The target was the histidine biosynthesis bifunctional protein HisIE.

Target sequence: MSHSTDKEHLEEGSKLRLDYSKLKQVGTAQKNVLPVVVQDAVTREVLIMCYANRLALEKSIETRIATFWSTSRNELWVKGATSGDLLRVEEIRVNCEQNSVLYLVTPLGQGACHTKGSDHRSRKSCYYRRIDETGELGFLR

Starting minibinder: MKRDLMSPENYKKFKKMSGVTAEYFMKKDGLSEEEALEQIAEVMDLEAKAKGITLDEFIELRDKKIKKRKQ

Predicted starting complex, target first:
Amino acid sequence: MSHSTDKEHLEEGSKLRLDYSKLKQVGTAQKNVLPVVVQDAVTREVLIMCYANRLALEKSIETRIATFWSTSRNELWVKGATSGDLLRVEEIRVNCEQNSVLYLVTPLGQGACHTKGSDHRSRKSCYYRRIDETGELGFLR
Amino acid sequence: MKRDLMSPENYKKFKKMSGVTAEYFMKKDGLSEEEALEQIAEVMDLEAKAKGITLDEFIELRDKKIKKRKQ
């Protein structure tokens, strides 16, 4: 009950609650991961940011399905495999210093986010809220 | 052959749930239907192993999830 309510409050609320400790947690618990930005190959909308180690990147290349490393569960994670919201990898780019990557993808299901919009479908992007001028969260259309 | 890791009943479910993805890979990468389905089964098996369950069990889990989604 309280975990479900806390998670719903975090994901659907208007209160700004950024977790500035996330990178320290990742660095303490995980070694040899890098951030992955995921972008729609056609619309160019940024969909989600995840993490990958060497294995996850290799599987993304081999299968052409976006595969990550779950830093919270410490395991390989094929995003959308359970829900059906798979992301087909069209291209992988690297940044200048080669310490982050970009997956350009085609969503094969509803969306890249596990949360549901008002239409009860997976939201396309995990960036569905903006910080407004008062420092609170407003939902995007 | 990842298909051999599934019961006949679950293989039918797997093919049905995989249709959109298989069609995309056939069109985009020039794969046969059999090749596309084998690649999808490999992907599902990767997640099944990560979850500590069999591919057969994973297909049942996903089938249940799909039914919930349609409610």

All structures and changes in binding described here were predicted by computation, and none was measured.

## Mutant 1: L46->F/R62->K

In the starting design, the first template, binder L46 lay against target K59 and L76, while binder R62 touched target T82 and hydrogen-bonded to the backbone of A81. The predicted effect of replacing both was strongly negative. No reliable complex emerged. The ring may have been too bulky, or lysine a poor substitute for arginine's hydrogen-bonding group.

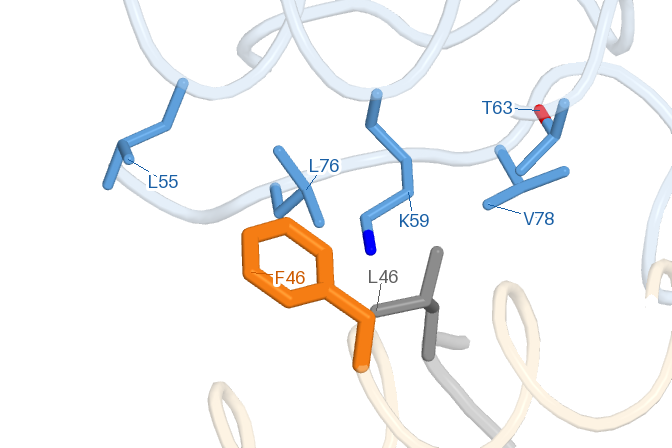
L46->F near target K59 and L76, with the old side chain gray, the new one orange and target residues blue. Only one of the repeated predictions is pictured each time, with dashes for its possible hydrogen bonds; some don't hold up in repeat predictions, and the text doesn't count them.

## Mutant 2: Q39->I

Binder Q39 packed against target T63 and hydrogen-bonded to its backbone. Isoleucine was predicted to stabilize the complex, and this mutant became the template. I39 kept the packing without the hydrogen bond, and binder E42 gained a salt bridge to target K59. Nonpolar cover for T63 may have been worth more than the polar contact.

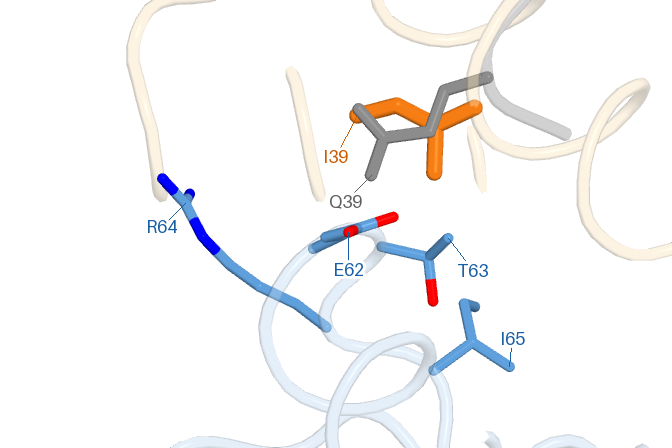
Q39->I near target T63 and I65.

## Mutant 3: F25->E/R62->Q

Binder F25 rested on target R64, I65 and R88, and R62 held target A81 and T82. The mutant was far less likely to bind, by the model, and could not be placed with confidence. Despite the nearby arginines, glutamate probably could not replace the ring's broad nonpolar surface, though R62->Q may have contributed.

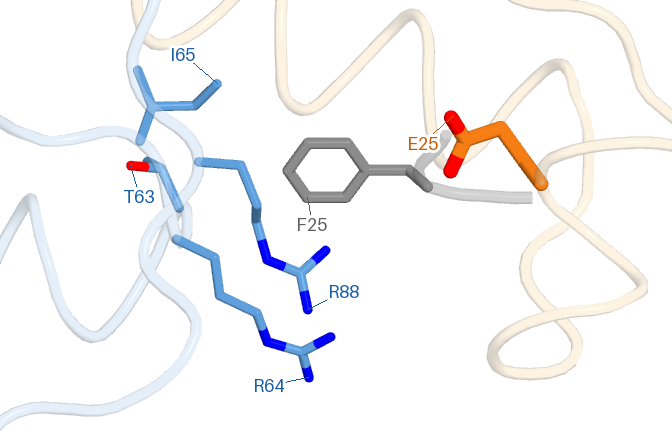
F25->E, overlaid on the template's pose, near target R64, I65 and R88.

## Mutant 4: K28->R/R62->G

In the template, binder K28 only grazed target R88 and E90, while R62 engaged target A81 and T82. These replacements were expected to hurt. R28 formed a salt bridge with E90 but brought its positive charge close to R88. G62 lost the hydrogen bond and nearly all contact with T82. These costs apparently outweighed the bridge and a new contact between binder T21 and target L86.

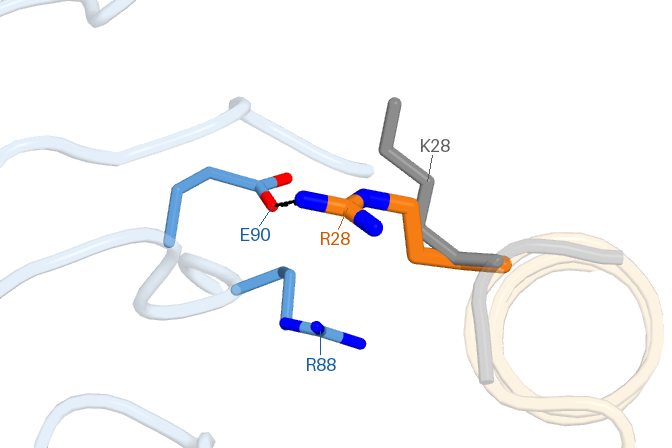
K28->R near target R88 and E90.

## Mutant 5: F25->M/K51->E

Binder F25 spanned target R64, I65 and R88, whereas K51 just brushed target T82. A large destabilization of the complex was predicted. M25 held only I65, and E51 made glancing contact with target R73 and T82. Lost packing on the two arginines was a plausible cause, although the charge reversal was not tested separately.

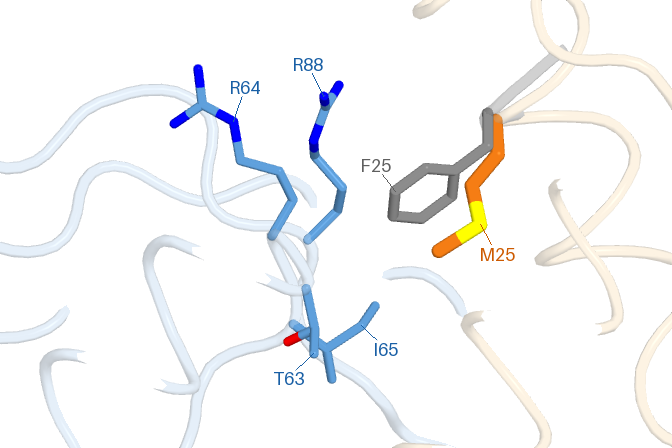
F25->M near target R64, I65 and R88.

## Mutant 6: T21->L/K65->Q

Binder T21 sat against target L108, and binder K65 against target T82. Together the replacements were expected to hurt badly. The model found no dependable pose, leaving no contacts to explain why. Leucine may have needed more room than threonine.

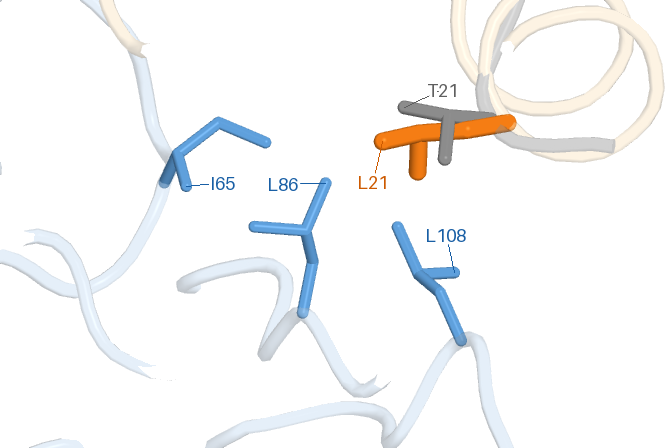
T21->L, overlaid on the template's pose, near target L86 and L108.

## Mutant 7: F58->Y

Binder F58 covered A81 and T82 in a target loop. Adding one hydroxyl had a strongly negative predicted effect, and the binding mode became uncertain. This snug site probably could not accept the extra length or polarity.

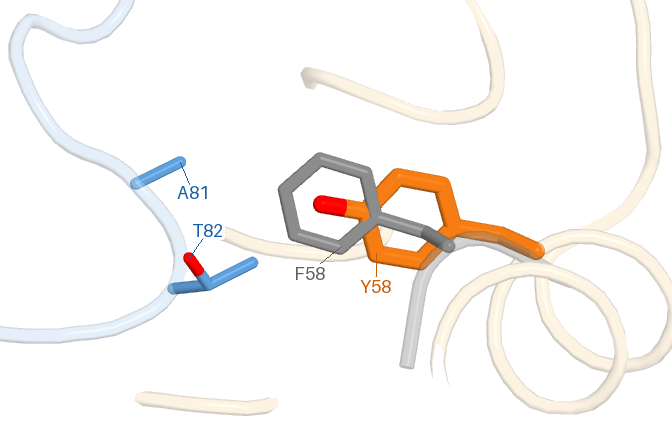
F58->Y near target A81 and T82.

## Mutant 8: K28->L/D29->P

Binder K28 lay at the fringe of target R88 and E90, and D29 formed salt bridges with target R64 and R88. By the model, this mutant was much less likely to bind. It had no convincing pose. Proline removed the charge that complemented both arginines and may also have distorted the end of the first helix.

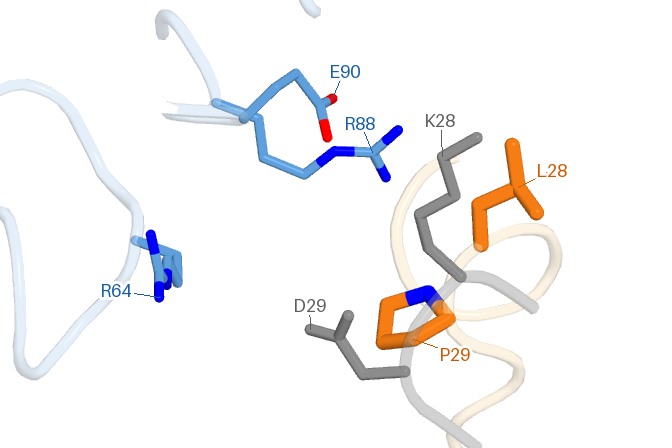
K28->L/D29->P near target R64, R88 and E90.

## Mutant 9: T21->L/E47->V

Binder T21 touched target L108, while E47 packed against target V78 and A81 and hydrogen-bonded to the V78 backbone. The pair was predicted to destabilize the complex severely, and no trustworthy arrangement was found. A second such result with L21 cast suspicion on it, but valine, which is branched and poorly suited to helices, could also have been responsible.

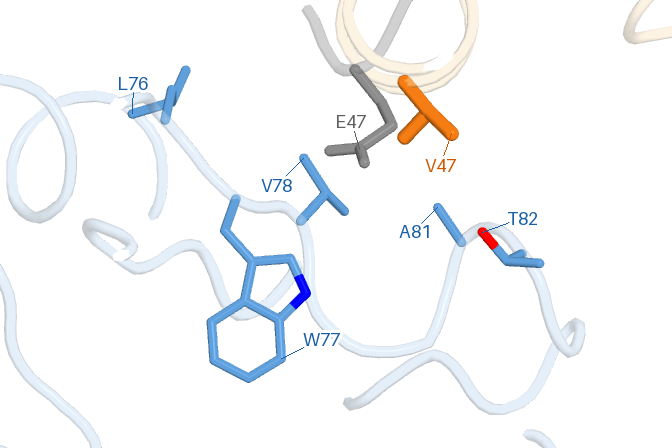
E47->V near target V78 and A81.

## Mutant 10: F25->Y/E47->Y

Binder F25 contacted target R64, I65 and R88, and E47 contacted target V78 and A81. The predicted effect of the two tyrosines was sharply negative. Without a credible pose, the cause stayed open. Either a hydroxyl at 25 or a large ring at 47 could have crowded the interface.

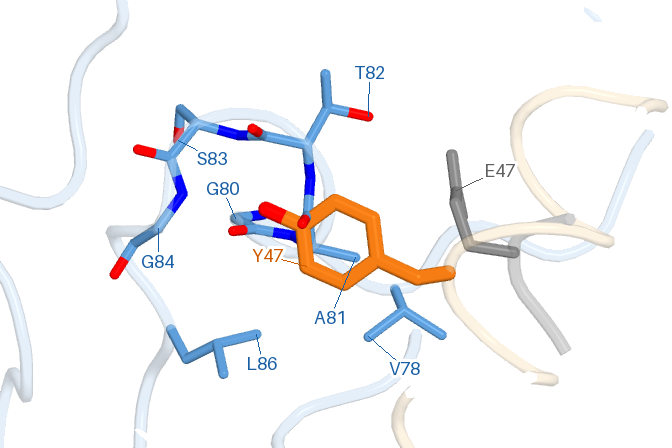
E47->Y, overlaid on the template's pose, near target V78, A81 and T82.

## Mutant 11: K28->H/F58->K

Binder K28 scarcely reached target R88 and E90, while F58 lay on target A81 and T82. This combination was expected to hurt greatly. The model could not settle on a complex. Burying a charge at 58 seemed a likelier cause than altering the peripheral K28.

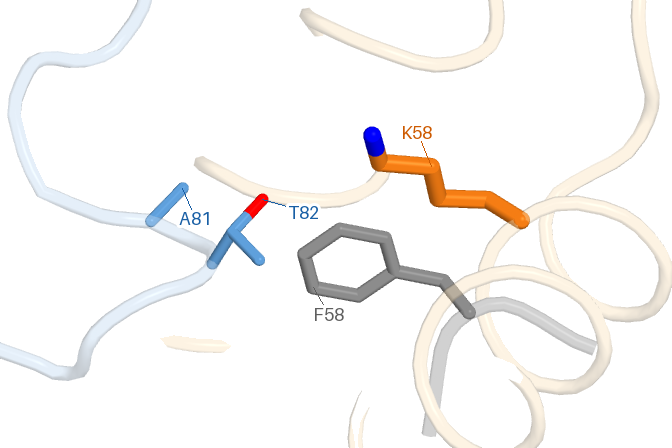
F58->K near target A81 and T82.

## Mutant 12: R62->N/K65->L

Binder R62 and K65 both packed against target T82, and R62 also bonded to the target's A81 backbone. The model judged the mutant less likely to bind. N62 preserved both of arginine's contacts, but L65 hardly reached T82. Thinner packing there may have mattered, as may the removal of two positive charges.

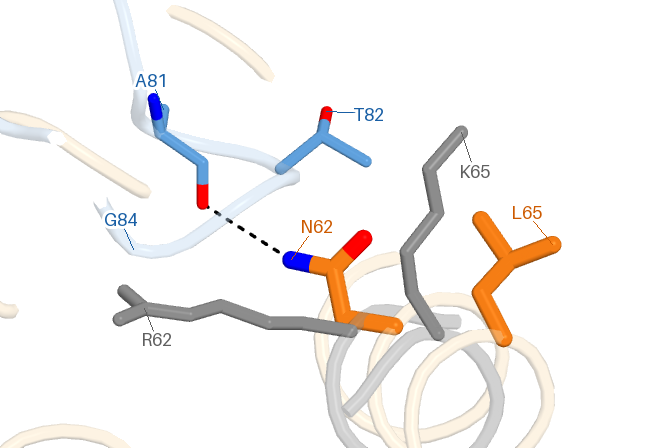
R62->N/K65->L near target A81 and T82.

## Mutant 13: E47->A/F58->M

Binder E47 hydrogen-bonded to the target's V78 backbone and touched V78 and A81, while F58 covered target A81 and T82. The predicted effect was positive, and both replacements entered the template. A47 kept only the packing on V78, M58 retained both of the ring's contacts, and binder R62 lost its hydrogen bond to A81. Removing a partly buried charge, or fitting a flexible nonpolar chain against the loop, may have outweighed the two lost bonds.

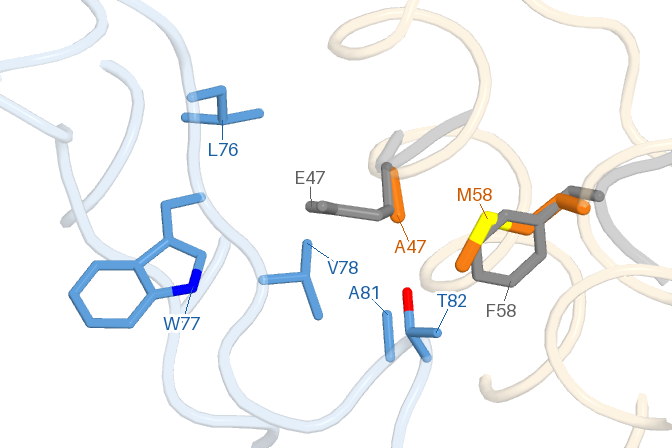
E47->A/F58->M near target V78, A81 and T82.

## Mutant 14: A47->E/R62->Q

Binder A47 now touched target V78, and R62 touched target T82. Changing both was predicted to destabilize the complex. Yet E47 regained its packing on A81 and its bond to the V78 backbone, Q62 bonded to the A81 backbone, and binder M44 also reached A81. The added contacts did not explain the result. It fitted a cost for burying glutamate, though losing arginine was another possibility.

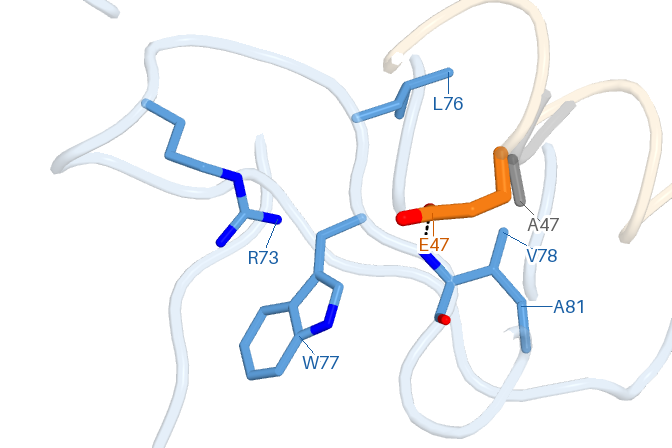
A47->E near target V78 and A81.

## Mutant 15: M17->N/K65->T

Binder M17 had no consistent contact with the target, and K65 lay along target T82 and S83. The replacements were expected to help, and both were carried into the template. N17 likewise made no lasting contact, T65 kept T82, and binder R69 gained a hydrogen bond to target Q110. The shorter threonine may have let R69 settle, but an indirect effect of N17 could not be excluded.

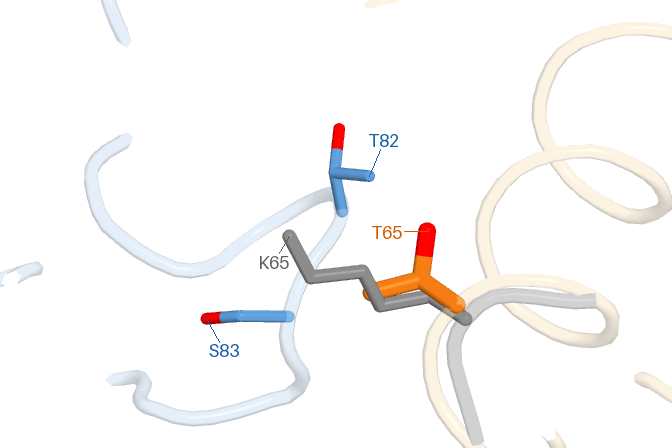
K65->T near target T82 and S83.

## Mutant 16: F25->L

Binder F25 still lay across target R64, I65 and R88. With leucine there, the design was less likely to bind, by the model. L25 kept only a faint contact with R88, and binder E42 came close to the like-charged target E62. This lone replacement suggested that the site needed the reach and flat face of phenylalanine, beyond simple hydrophobicity.

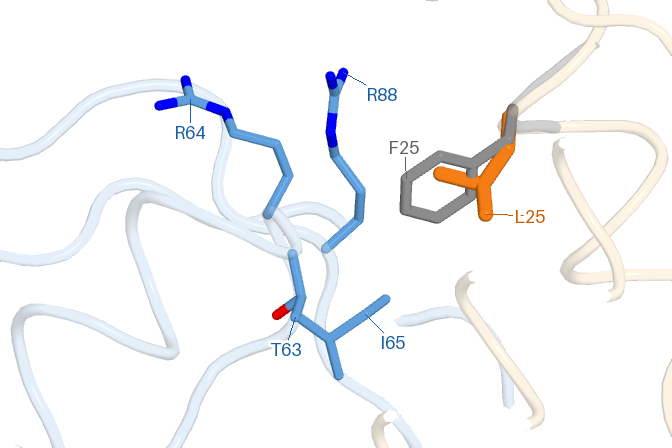
F25->L near target R64, I65 and R88.

## Mutant 17: V43->I

Binder V43 nestled among target T63, I65 and V78. The extra carbon had a negative predicted effect. I43 kept all three partners, binder L46 reached V78, and binder R69 bonded to the target's S83 backbone. These contacts offered no explanation, but valine may already have filled the space.

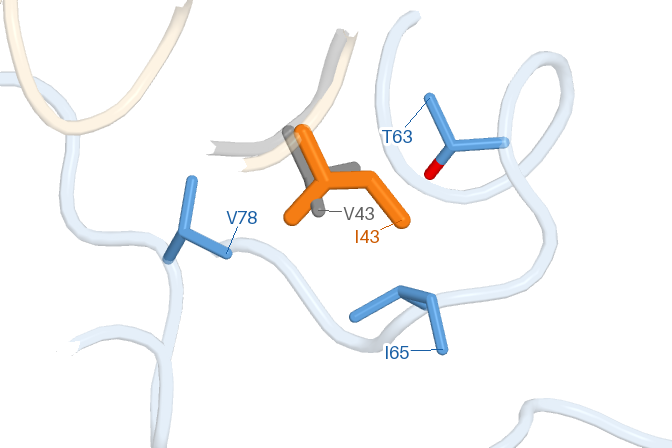
V43->I near target T63, I65 and V78.

## What the predictions favored

Mutant 15 was the best overall, carrying M17->N/Q39->I/E47->A/F58->M/K65->T. Its interface was modelled with confidence, and it was predicted to be far more likely to bind than the starting design.

Final minibinder: MKRDLMSPENYKKFKKNSGVTAEYFMKKDGLSEEEALEIIAEVMDLAAKAKGITLDEMIELRDKTIKKRKQ

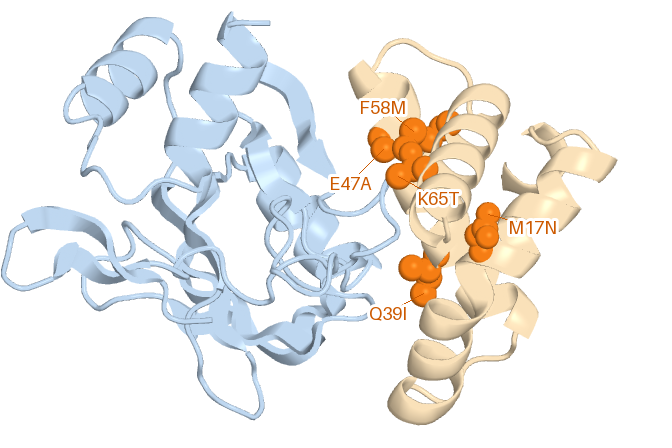
The final complex, with the target pale blue, the binder pale orange and side chains that differ from the start as orange spheres.

On the binder's first helix, the predictions favored phenylalanine at 25 against target R64, I65 and R88, with acidic D29 pairing with both arginines. Binder T21 and Y24 covered target L108, and Y24, which was never varied, also hydrogen-bonded to target E90 and T106.

On the second helix, they favored closely fitted nonpolar side chains: I39 on target T63, V43 among T63, I65 and V78, L46 and A50 on L76, and a small A47 on V78. On the third, M58, L61, R62 and T65 gathered around target T82, while R69 formed a salt bridge with target D85 and hydrogen bonds to Q110 and S122.

The clearest replacements to avoid were leucine at 25, isoleucine at 43 and tyrosine at 58, each predicted to hurt alone. Larger residues at 21 and 46, proline at 29, lysine at 58 and any replacement of R62 were disfavored only in pairs. Overall, the predictions favored well-fitted nonpolar packing over added bulk or extra hydrogen bonds to the target's backbone.